# Editing a minibinder against a GreA/GreB C-terminal domain-containing protein

The target, a transcription elongation factor GreA/GreB C-terminal domain-containing protein from Oribacterium sp. C9, is modelled with this sequence: MEPYRELADAEIEARKIEAESIVAESKKAEEESIAAEKAAAEAKEKLGYDTGITYEQLARNPEDYRGEKIKFTGTVLQVIESSSEIQLRLATSKGYDDVIYCKYSPDIVSSRILEDDRITVYGKSSGTVSYQSTLGGKITIPGMHVDKIDLKNK

The 78-residue minibinder starts as: QNYRYGFTLAEDQDGERYVIVMLEYDDPPDTYIQFFPLDSLSEEELLERFDEFAENFGFDPYTEEEREEFLEAVREAR

Predicted complex (target, then binder):
């Protein structure tokens, strides 16, 4: 007498499909939980850069703030790219008068930052950066080493 | 005085090429950067700017070896 309750090939396949679906759902839920934890940790870390240090404070007393965490939002004026390092000037005010010199590794971004992009930079004050302008005059502005960049308006 | 310098080839997003000279002091820590546009200046003009960079920021004059290294970087970039 054959057992009438033995699983047919179609029922075995259906159980395999269901098991694979359960595993896929469990993996997706785990990935979403990990992503949420990472996003929350990143947001908390970014709050540490919100120190309230202003451009004016950096410009007037740069040595007082060297190494301090800072955050600025502005418009990209110029990007200079080399093989290991990107340098950019960020206008932190509408008049383009308050410019901070930013240096960062391309590894911290997933896509290139372009001129006229609006970004937020999170990093540490490096004091001042001095350079000779195209017209030969000396320019001294605040500098920072950037740890993180948020690109606005994708 | 203790500092490091180097010559880095770089390019802006309009396609202008530069040799970047960066001088980093360690006490007090400070950074001085000069961009030398390769496409618009002769070797003589670039060398003049190189010398002026030191003078304008109060550095010791460059040695002949440093001047030769700068010119070599310019020539290799071109």
């Amino acid at each position: 007498m054959e057992p009438y309750r033995e699983l047919a090939d179609a029922e075995i396949e259906a159980r395999k499909i269901e098991a694979e679906s359960i595993v896929a759902e469990s993996k997706k839920a785990e990935e979403e939980s990990i992503a949420a934890e990472k996003a929350a940790a990143e947001a908390k870390e970014k709050l540490g850069y919100d120190t309230g240090i202003t451009y004016e404070q950096l410009a007037r007393n740069p040595e007082d703030y060297r190494g301090e965490k800072i955050k600025f939002t502005g418009t990209v004026l110029q990007v200079i790219e080399s093989s290991s390092e990107i340098q950019l000037r960020l206008a932190t005010s509408k008049g383009y008068d308050d410019v901070i010199y930013c240096k960062y590794s391309p590894d911290i971004v997933s896509s290139r930052i372009l001129e006229d992009d609006r970004i937020t930079v999170y990093g540490k004050s490096s004091g001042t950066v001095s350079y000779q302008s195209t017209l030969g005059g000396k320019i001294t502005i605040p500098g920072m080493h950037v740890d993180k960049i948020d690109l606005k308006n994708k | 005085q203790n500092y490091r310098y180097g010559f880095t080839l770089a390019e802006d997003q309009d396609g202008e090429r530069y040799v970047i000279v960066m001088l980093e002091y360690d006490d007090p820590p400070d950074t001085y950067i000069q961009f030398f546009p390769l496409d618009s200046l002769s070797e003589e003009e670039l060398l003049e700017r190189f010398d002026e960079f030191a003078e304008n920021f109060g550095f010791d004059p460059y040695t002949e070896e440093e001047r030769e290294e700068f010119l070599e970087a310019v020539r290799e970039a071109r």

The site is mostly β-strand. The binder's first strand pairs with target Glu81, and its third pairs with target Ser130 while packing against Ile80, Tyr101 and Val129. Target Lys103 and Arg66 offer positive charge, and Val79 and Leu114 a nonpolar patch.

All structures and binding changes described here are computed, and none is measured experimentally. Each trial edits the reference, the best design so far, and is compared with it.

## D12N, Q34N and F35P

With D12N, Q34N and F35P, the design is predicted to bind worse. Binder Phe35 packs against target Ile80 and Tyr101 in the reference, but the variant cannot be placed reliably. Proline removes both the aromatic ring and a backbone NH from a strand, making it a plausible but untested cause.

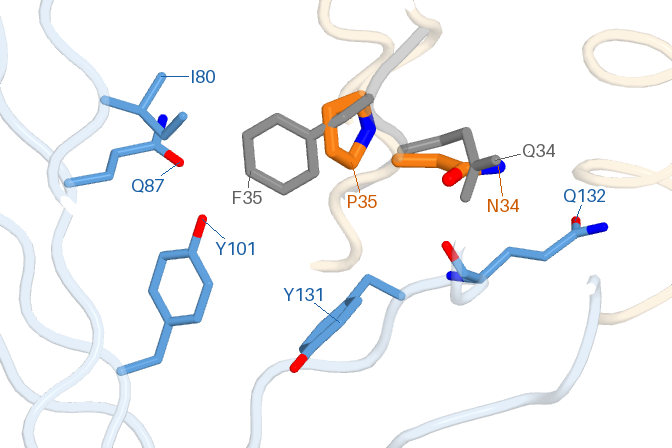
F35P and Q34N on the reference pose near target Ile80, Tyr101 and Gln132, with old side chains gray, new ones orange and target residues blue. Only one of the repeated predictions is pictured each time, with dashes for its possible hydrogen bonds; the text counts only contacts that most of the models share.

## M22Y, D30H and Y32N

Computed binding goes down with M22Y, D30H and Y32N, and the pose becomes uncertain. The edits replace binder Asp30, which hydrogen-bonds to target Thr128, and Tyr32, which rests on target Ser130. Either could matter, as could the added bulk near target Lys103.

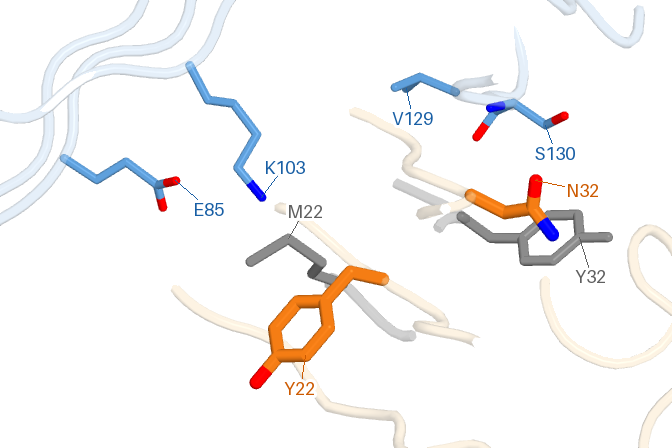
M22Y and Y32N on the reference pose, near target Glu85, Lys103 and Ser130.

## P29S

P29S alone is predicted to bind worse, with no dependable pose. Binder Pro29 lies against target Arg66 and hydrogen-bonds to it through the backbone. In this design, the rigid ring may help hold the loop in place.

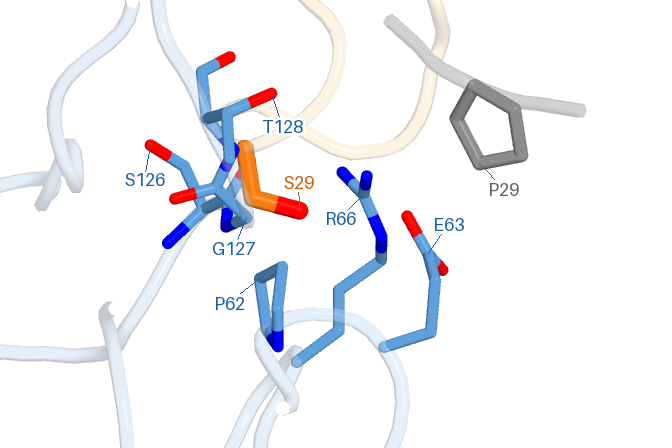
P29S on the reference pose, near target Glu63, Arg66 and Thr128.

## L47V

L47V leaves computed binding about the same and is not kept. Neither side chain at this binder helix position makes lasting contact with the target. Elsewhere, the salt bridge from binder Glu24 to target Lys103 disappears without evident cost.

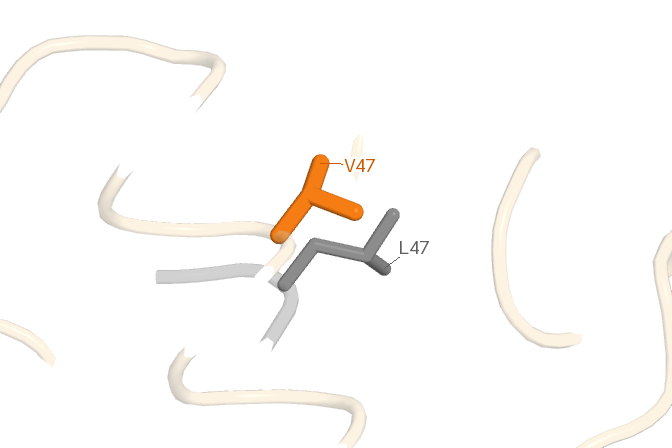
L47V, with no target residue close enough to show.

## E11R, Y32F and F57M

The combination of E11R, Y32F and F57M is predicted to bind better and becomes the reference. Binder Arg11 retains the backbone pairing with target Glu81, where a positive charge may suit better than a negative one. Binder Phe32 still covers target Ser130, so the hydroxyl seems dispensable. Flexible Met57 in the binder's helix keeps target Ser130, Tyr131 and Lys138 and also reaches Gln132. The gain cannot be assigned to one edit.

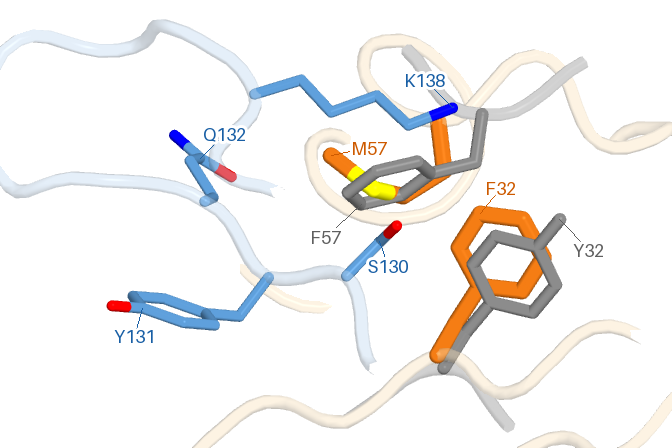
F57M and Y32F beside target Ser130, Tyr131, Gln132 and Lys138.

## Q13L, P29S and D30Q

Computed binding falls sharply with Q13L, P29S and D30Q, and no reliable pose emerges. In the reference, binder Gln13 packs on target Val79 and Leu114 and hydrogen-bonds to the backbone of Ile113 and Glu115. Leucine cannot make those bonds, but P29S is already unfavorable alone in the starting design and may be responsible.

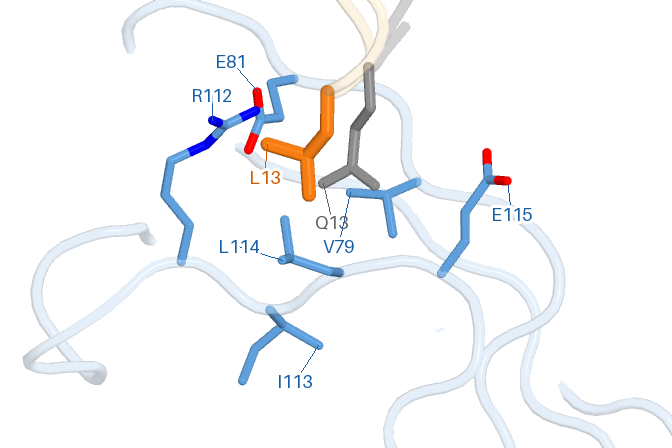
Q13L on the reference pose, near target Val79, Leu114 and Glu115.

## Q13Y, D30N and Q34H

A design carrying Q13Y, D30N and Q34H is predicted to bind far worse, and its placement is uncertain. Binder Gln13 and Gln34 both hydrogen-bond to target backbone, the latter at Gln132. Their bulkier, stiffer replacements may fit poorly.

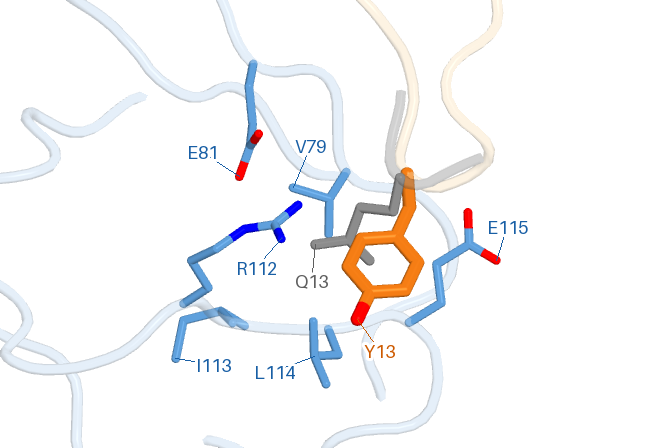
Q13Y near target Val79, Ile113, Leu114 and Glu115.

## Q13M, F32V and E52F

Q13M, F32V and E52F together lower computed binding. Binder Met13 trades hydrogen bonds for packing on target Val79, Glu81, Leu114 and Glu115. Binder Val32 only grazes target Ser130, and Phe52 finds no steady partner. Binder Gln34 also loses its bond to target Gln132, and Met57 its contact with target Tyr131, suggesting that the smaller valine loosens this region.

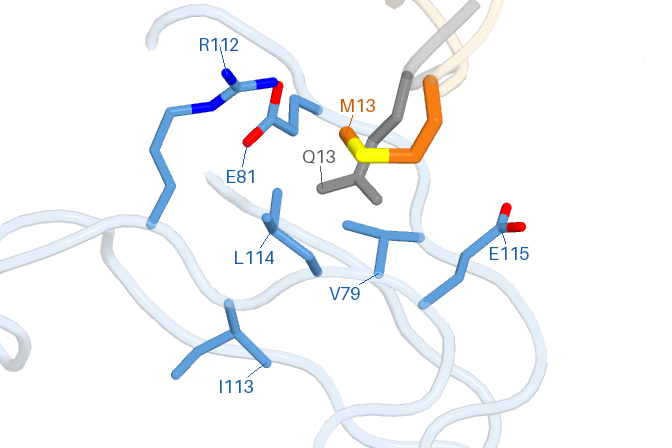
Q13M beside target Val79, Glu81, Leu114 and Glu115.

## P28G

With P28G alone, the binder is predicted to bind much worse and has no trustworthy pose. Binder Pro28 has no persistent target contact here, so lost packing does not explain the result. Glycine probably frees a loop that proline holds in shape.

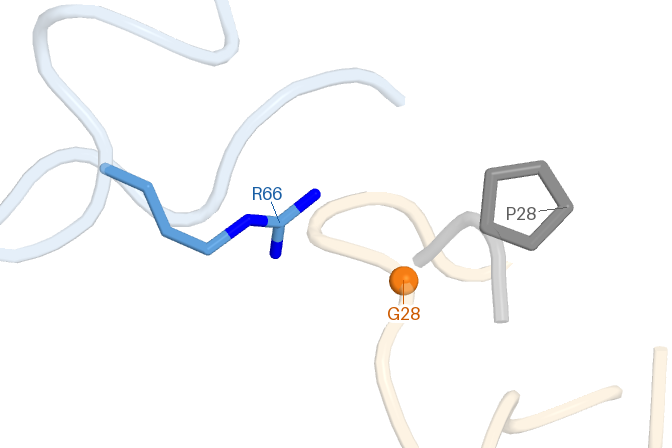
P28G on the reference pose, near target Arg66.

## G6R

Computed binding is essentially unchanged by G6R, which is dropped. Binder Gly6 has no steady contact, whereas arginine brings a like charge close to target Lys103. Binder Pro29 regains target Arg66 while binder Gln34 loses its bond to target Gln132, so gains and losses may cancel.

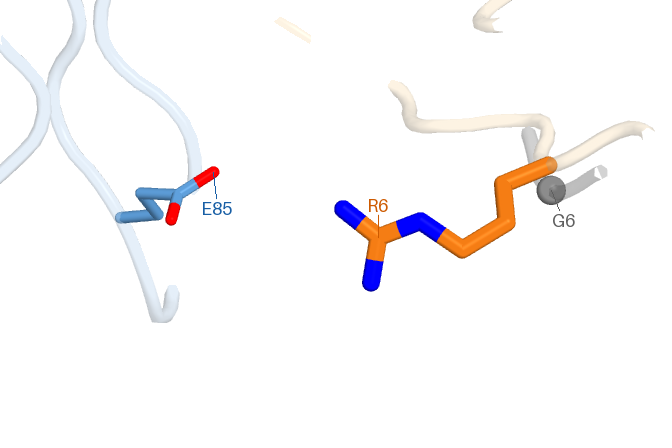
G6R near target Glu85.

## R11L, F32Q and M57Y

R11L, F32Q and M57Y send computed binding steeply down, leaving the pose unresolved. The binder gives up its positive charge near target Glu81, its ring over target Ser130 and its pliable methionine against target Tyr131 and Lys138. These effects cannot be separated.

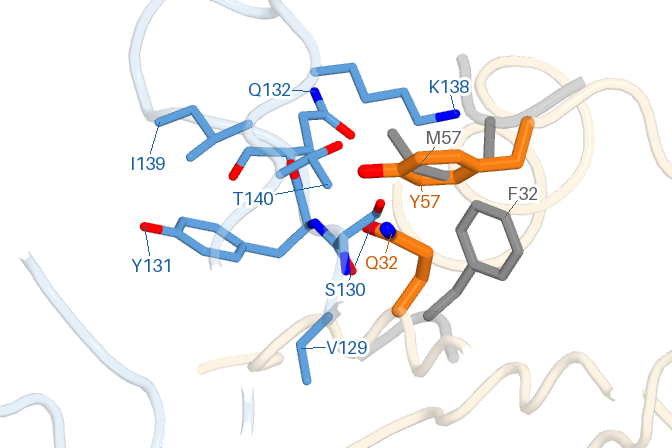
M57Y and F32Q on the reference pose, near target Ser130, Tyr131 and Lys138.

## Q13L, M22E and D30Q

With Q13L, M22E and D30Q, the design is predicted to bind far better and becomes the reference. Binder Met22 scarcely reaches target Lys103, whereas Glu22 forms a salt bridge with it and a hydrogen bond to target Gln87, despite nearby Glu85. Binder Leu13 exchanges hydrogen bonds for packing on target Val79, Glu81, Leu114 and Glu115. Binder Gln30 makes little contact, but neighboring Pro29 settles against target Arg66 and Gly127.

Q13L and D30Q also appear in the earlier, unfavorable combination with P29S. The contrast points to gaining Glu22, keeping Pro29, or both.

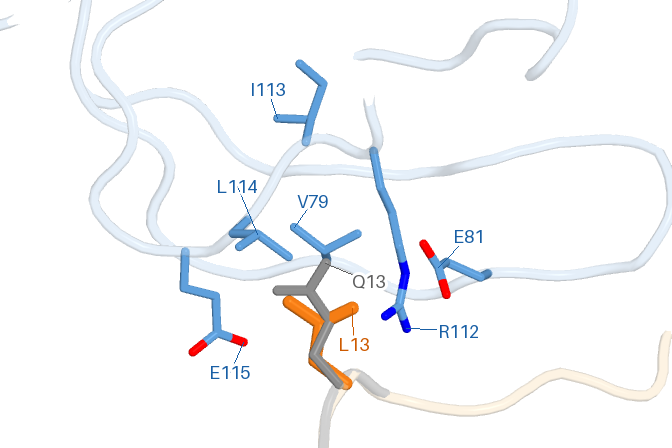
Q13L beside target Val79, Glu81, Leu114 and Glu115.

## I20M

I20M raises computed binding and is carried into the reference. Binder Ile20 brushes target Ile80 and Gln87, and methionine brushes only Gln87, so direct contacts do not explain the gain. The effect may be indirect: binder Gln34 now packs on target Gln132 and bonds to its backbone instead of its side chain, while binder Glu22 releases target Gln87.

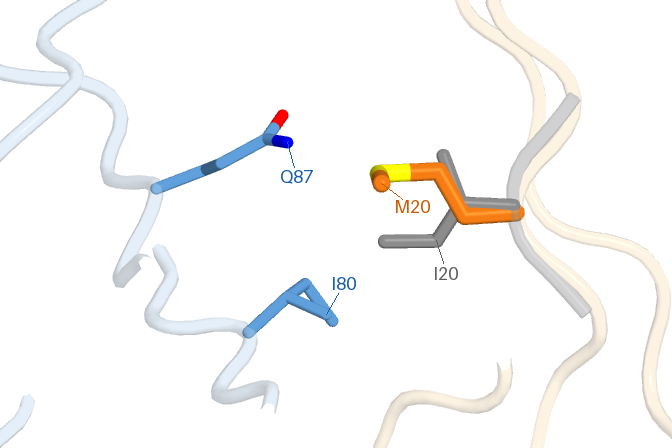
I20M near target Ile80 and Gln87.

## L23A, P29S and N56E

L23A, P29S and N56E make no clear difference to computed binding, and the reference stands. Binder position 23 stays clear of the target. Binder Ser29 keeps the contacts with target Arg66 and Thr128 and adds hydrogen bonds to Glu63 and the Ser126 backbone. Binder Glu56 moves its hydrogen bond from target Gln132 to the Gly137 backbone. Serine at position 29 is thus tolerated here, perhaps because the rest of the interface now holds the loop.

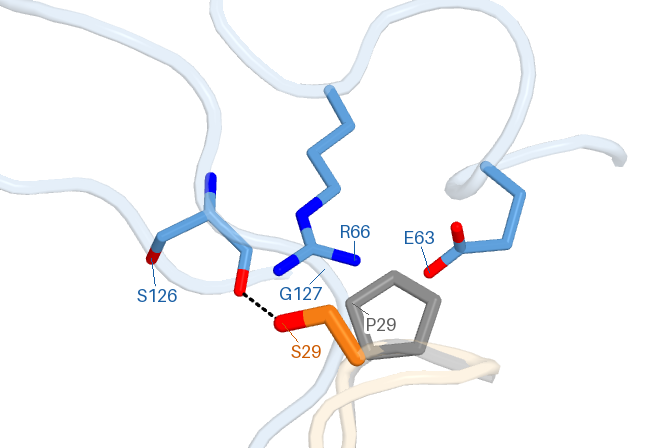
P29S beside target Glu63, Arg66, Ser126 and Gly127.

## D60E

Computed binding holds roughly steady with D60E, which is not retained. The edit preserves the charge of a binder loop residue that has no regular target contact before or after.

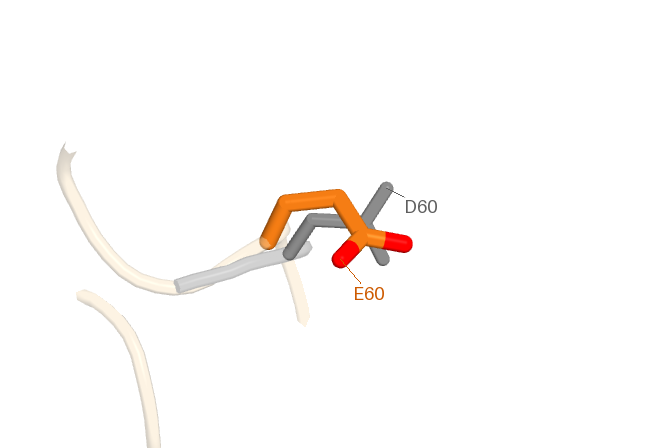
D60E, with no target residue close enough to show.

## E24L, P28G and P29S

The variant with E24L, P28G and P29S is predicted to bind far worse and lacks a credible pose. It removes the salt bridge from binder Glu24 to target Lys103, along with both prolines that now pack on target Glu63. P28G alone is strongly unfavorable in an earlier reference, so loop flexibility is a likely contributor.

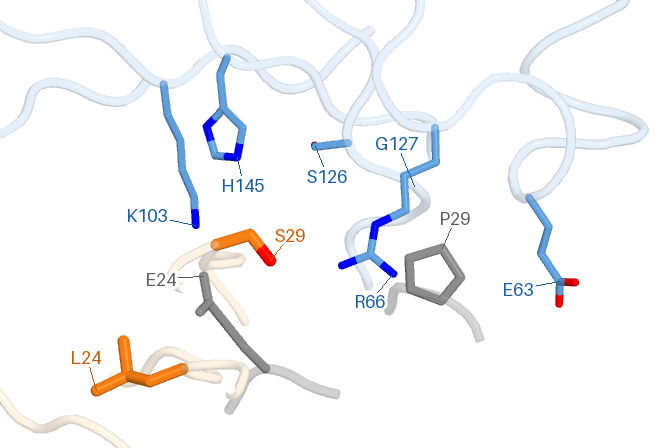
P29S and E24L on the reference pose, near target Glu63, Arg66 and Lys103.

## L9F

L9F is predicted to bind worse. Binder Leu9 skims target Ser82, and phenylalanine adds only a marginal contact with Ser83. Binder Met57 loses its backbone hydrogen bond to target Lys138, but the contacts offer no clear explanation.

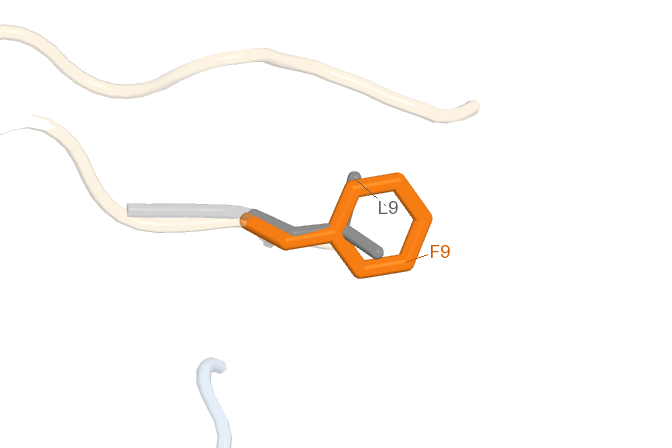
L9F, with no target residue close enough to show.

## The final design

The best design carries E11R, Q13L, I20M, M22E, D30Q, Y32F and F57M. It is predicted to bind far better than the starting design, with a confidently modelled interface.

Its sequence is: QNYRYGFTLARDLDGERYVMVELEYDDPPQTFIQFFPLDSLSEEELLERFDEFAENMGFDPYTEEEREEFLEAVREAR

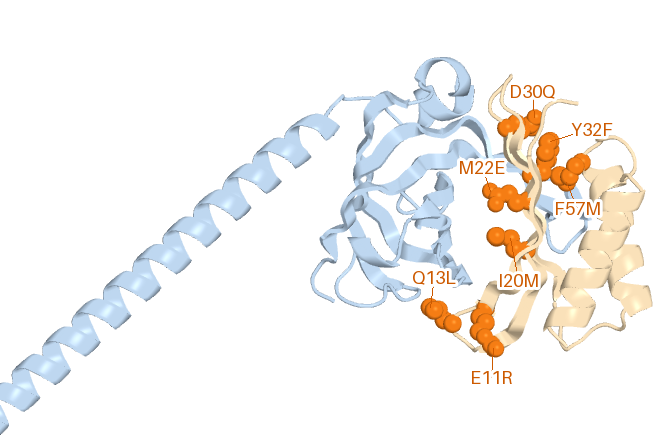
The final complex, with the target pale blue, the binder pale orange and the changed side chains as orange spheres.

## What the target wants from a binder

The predictions favor backbone pairing on both sides of the site: binder Arg11 with target Glu81, and binder Thr31 and Ile33 with the target strand bearing Thr128 and Ser130. Nonpolar side chains cover the adjoining surfaces, with binder Leu13 on target Val79 and Leu114, Ile33 on target Tyr101 and Val129, and Phe35 on target Ile80. An aromatic ring at binder position 32 and methionine at 57 suit the surface around target Ser130, while the amides of binder Gln34 and Asn56 engage target Gln132. Methionine is also preferred to isoleucine at binder position 20.

Acidic binder residues complement the target's positive charges, with Glu22 and Glu24 at Lys103 and Asp26 at Arg66. The adjacent binder loop fares best with proline at 28, while the need for proline at 29 depends on context.

The clearest edits to avoid are glycine at binder position 28 and phenylalanine at 9. Proline at 35, tyrosine at 13, and small or polar residues at 32 are also suspect, although each is tested only alongside other edits.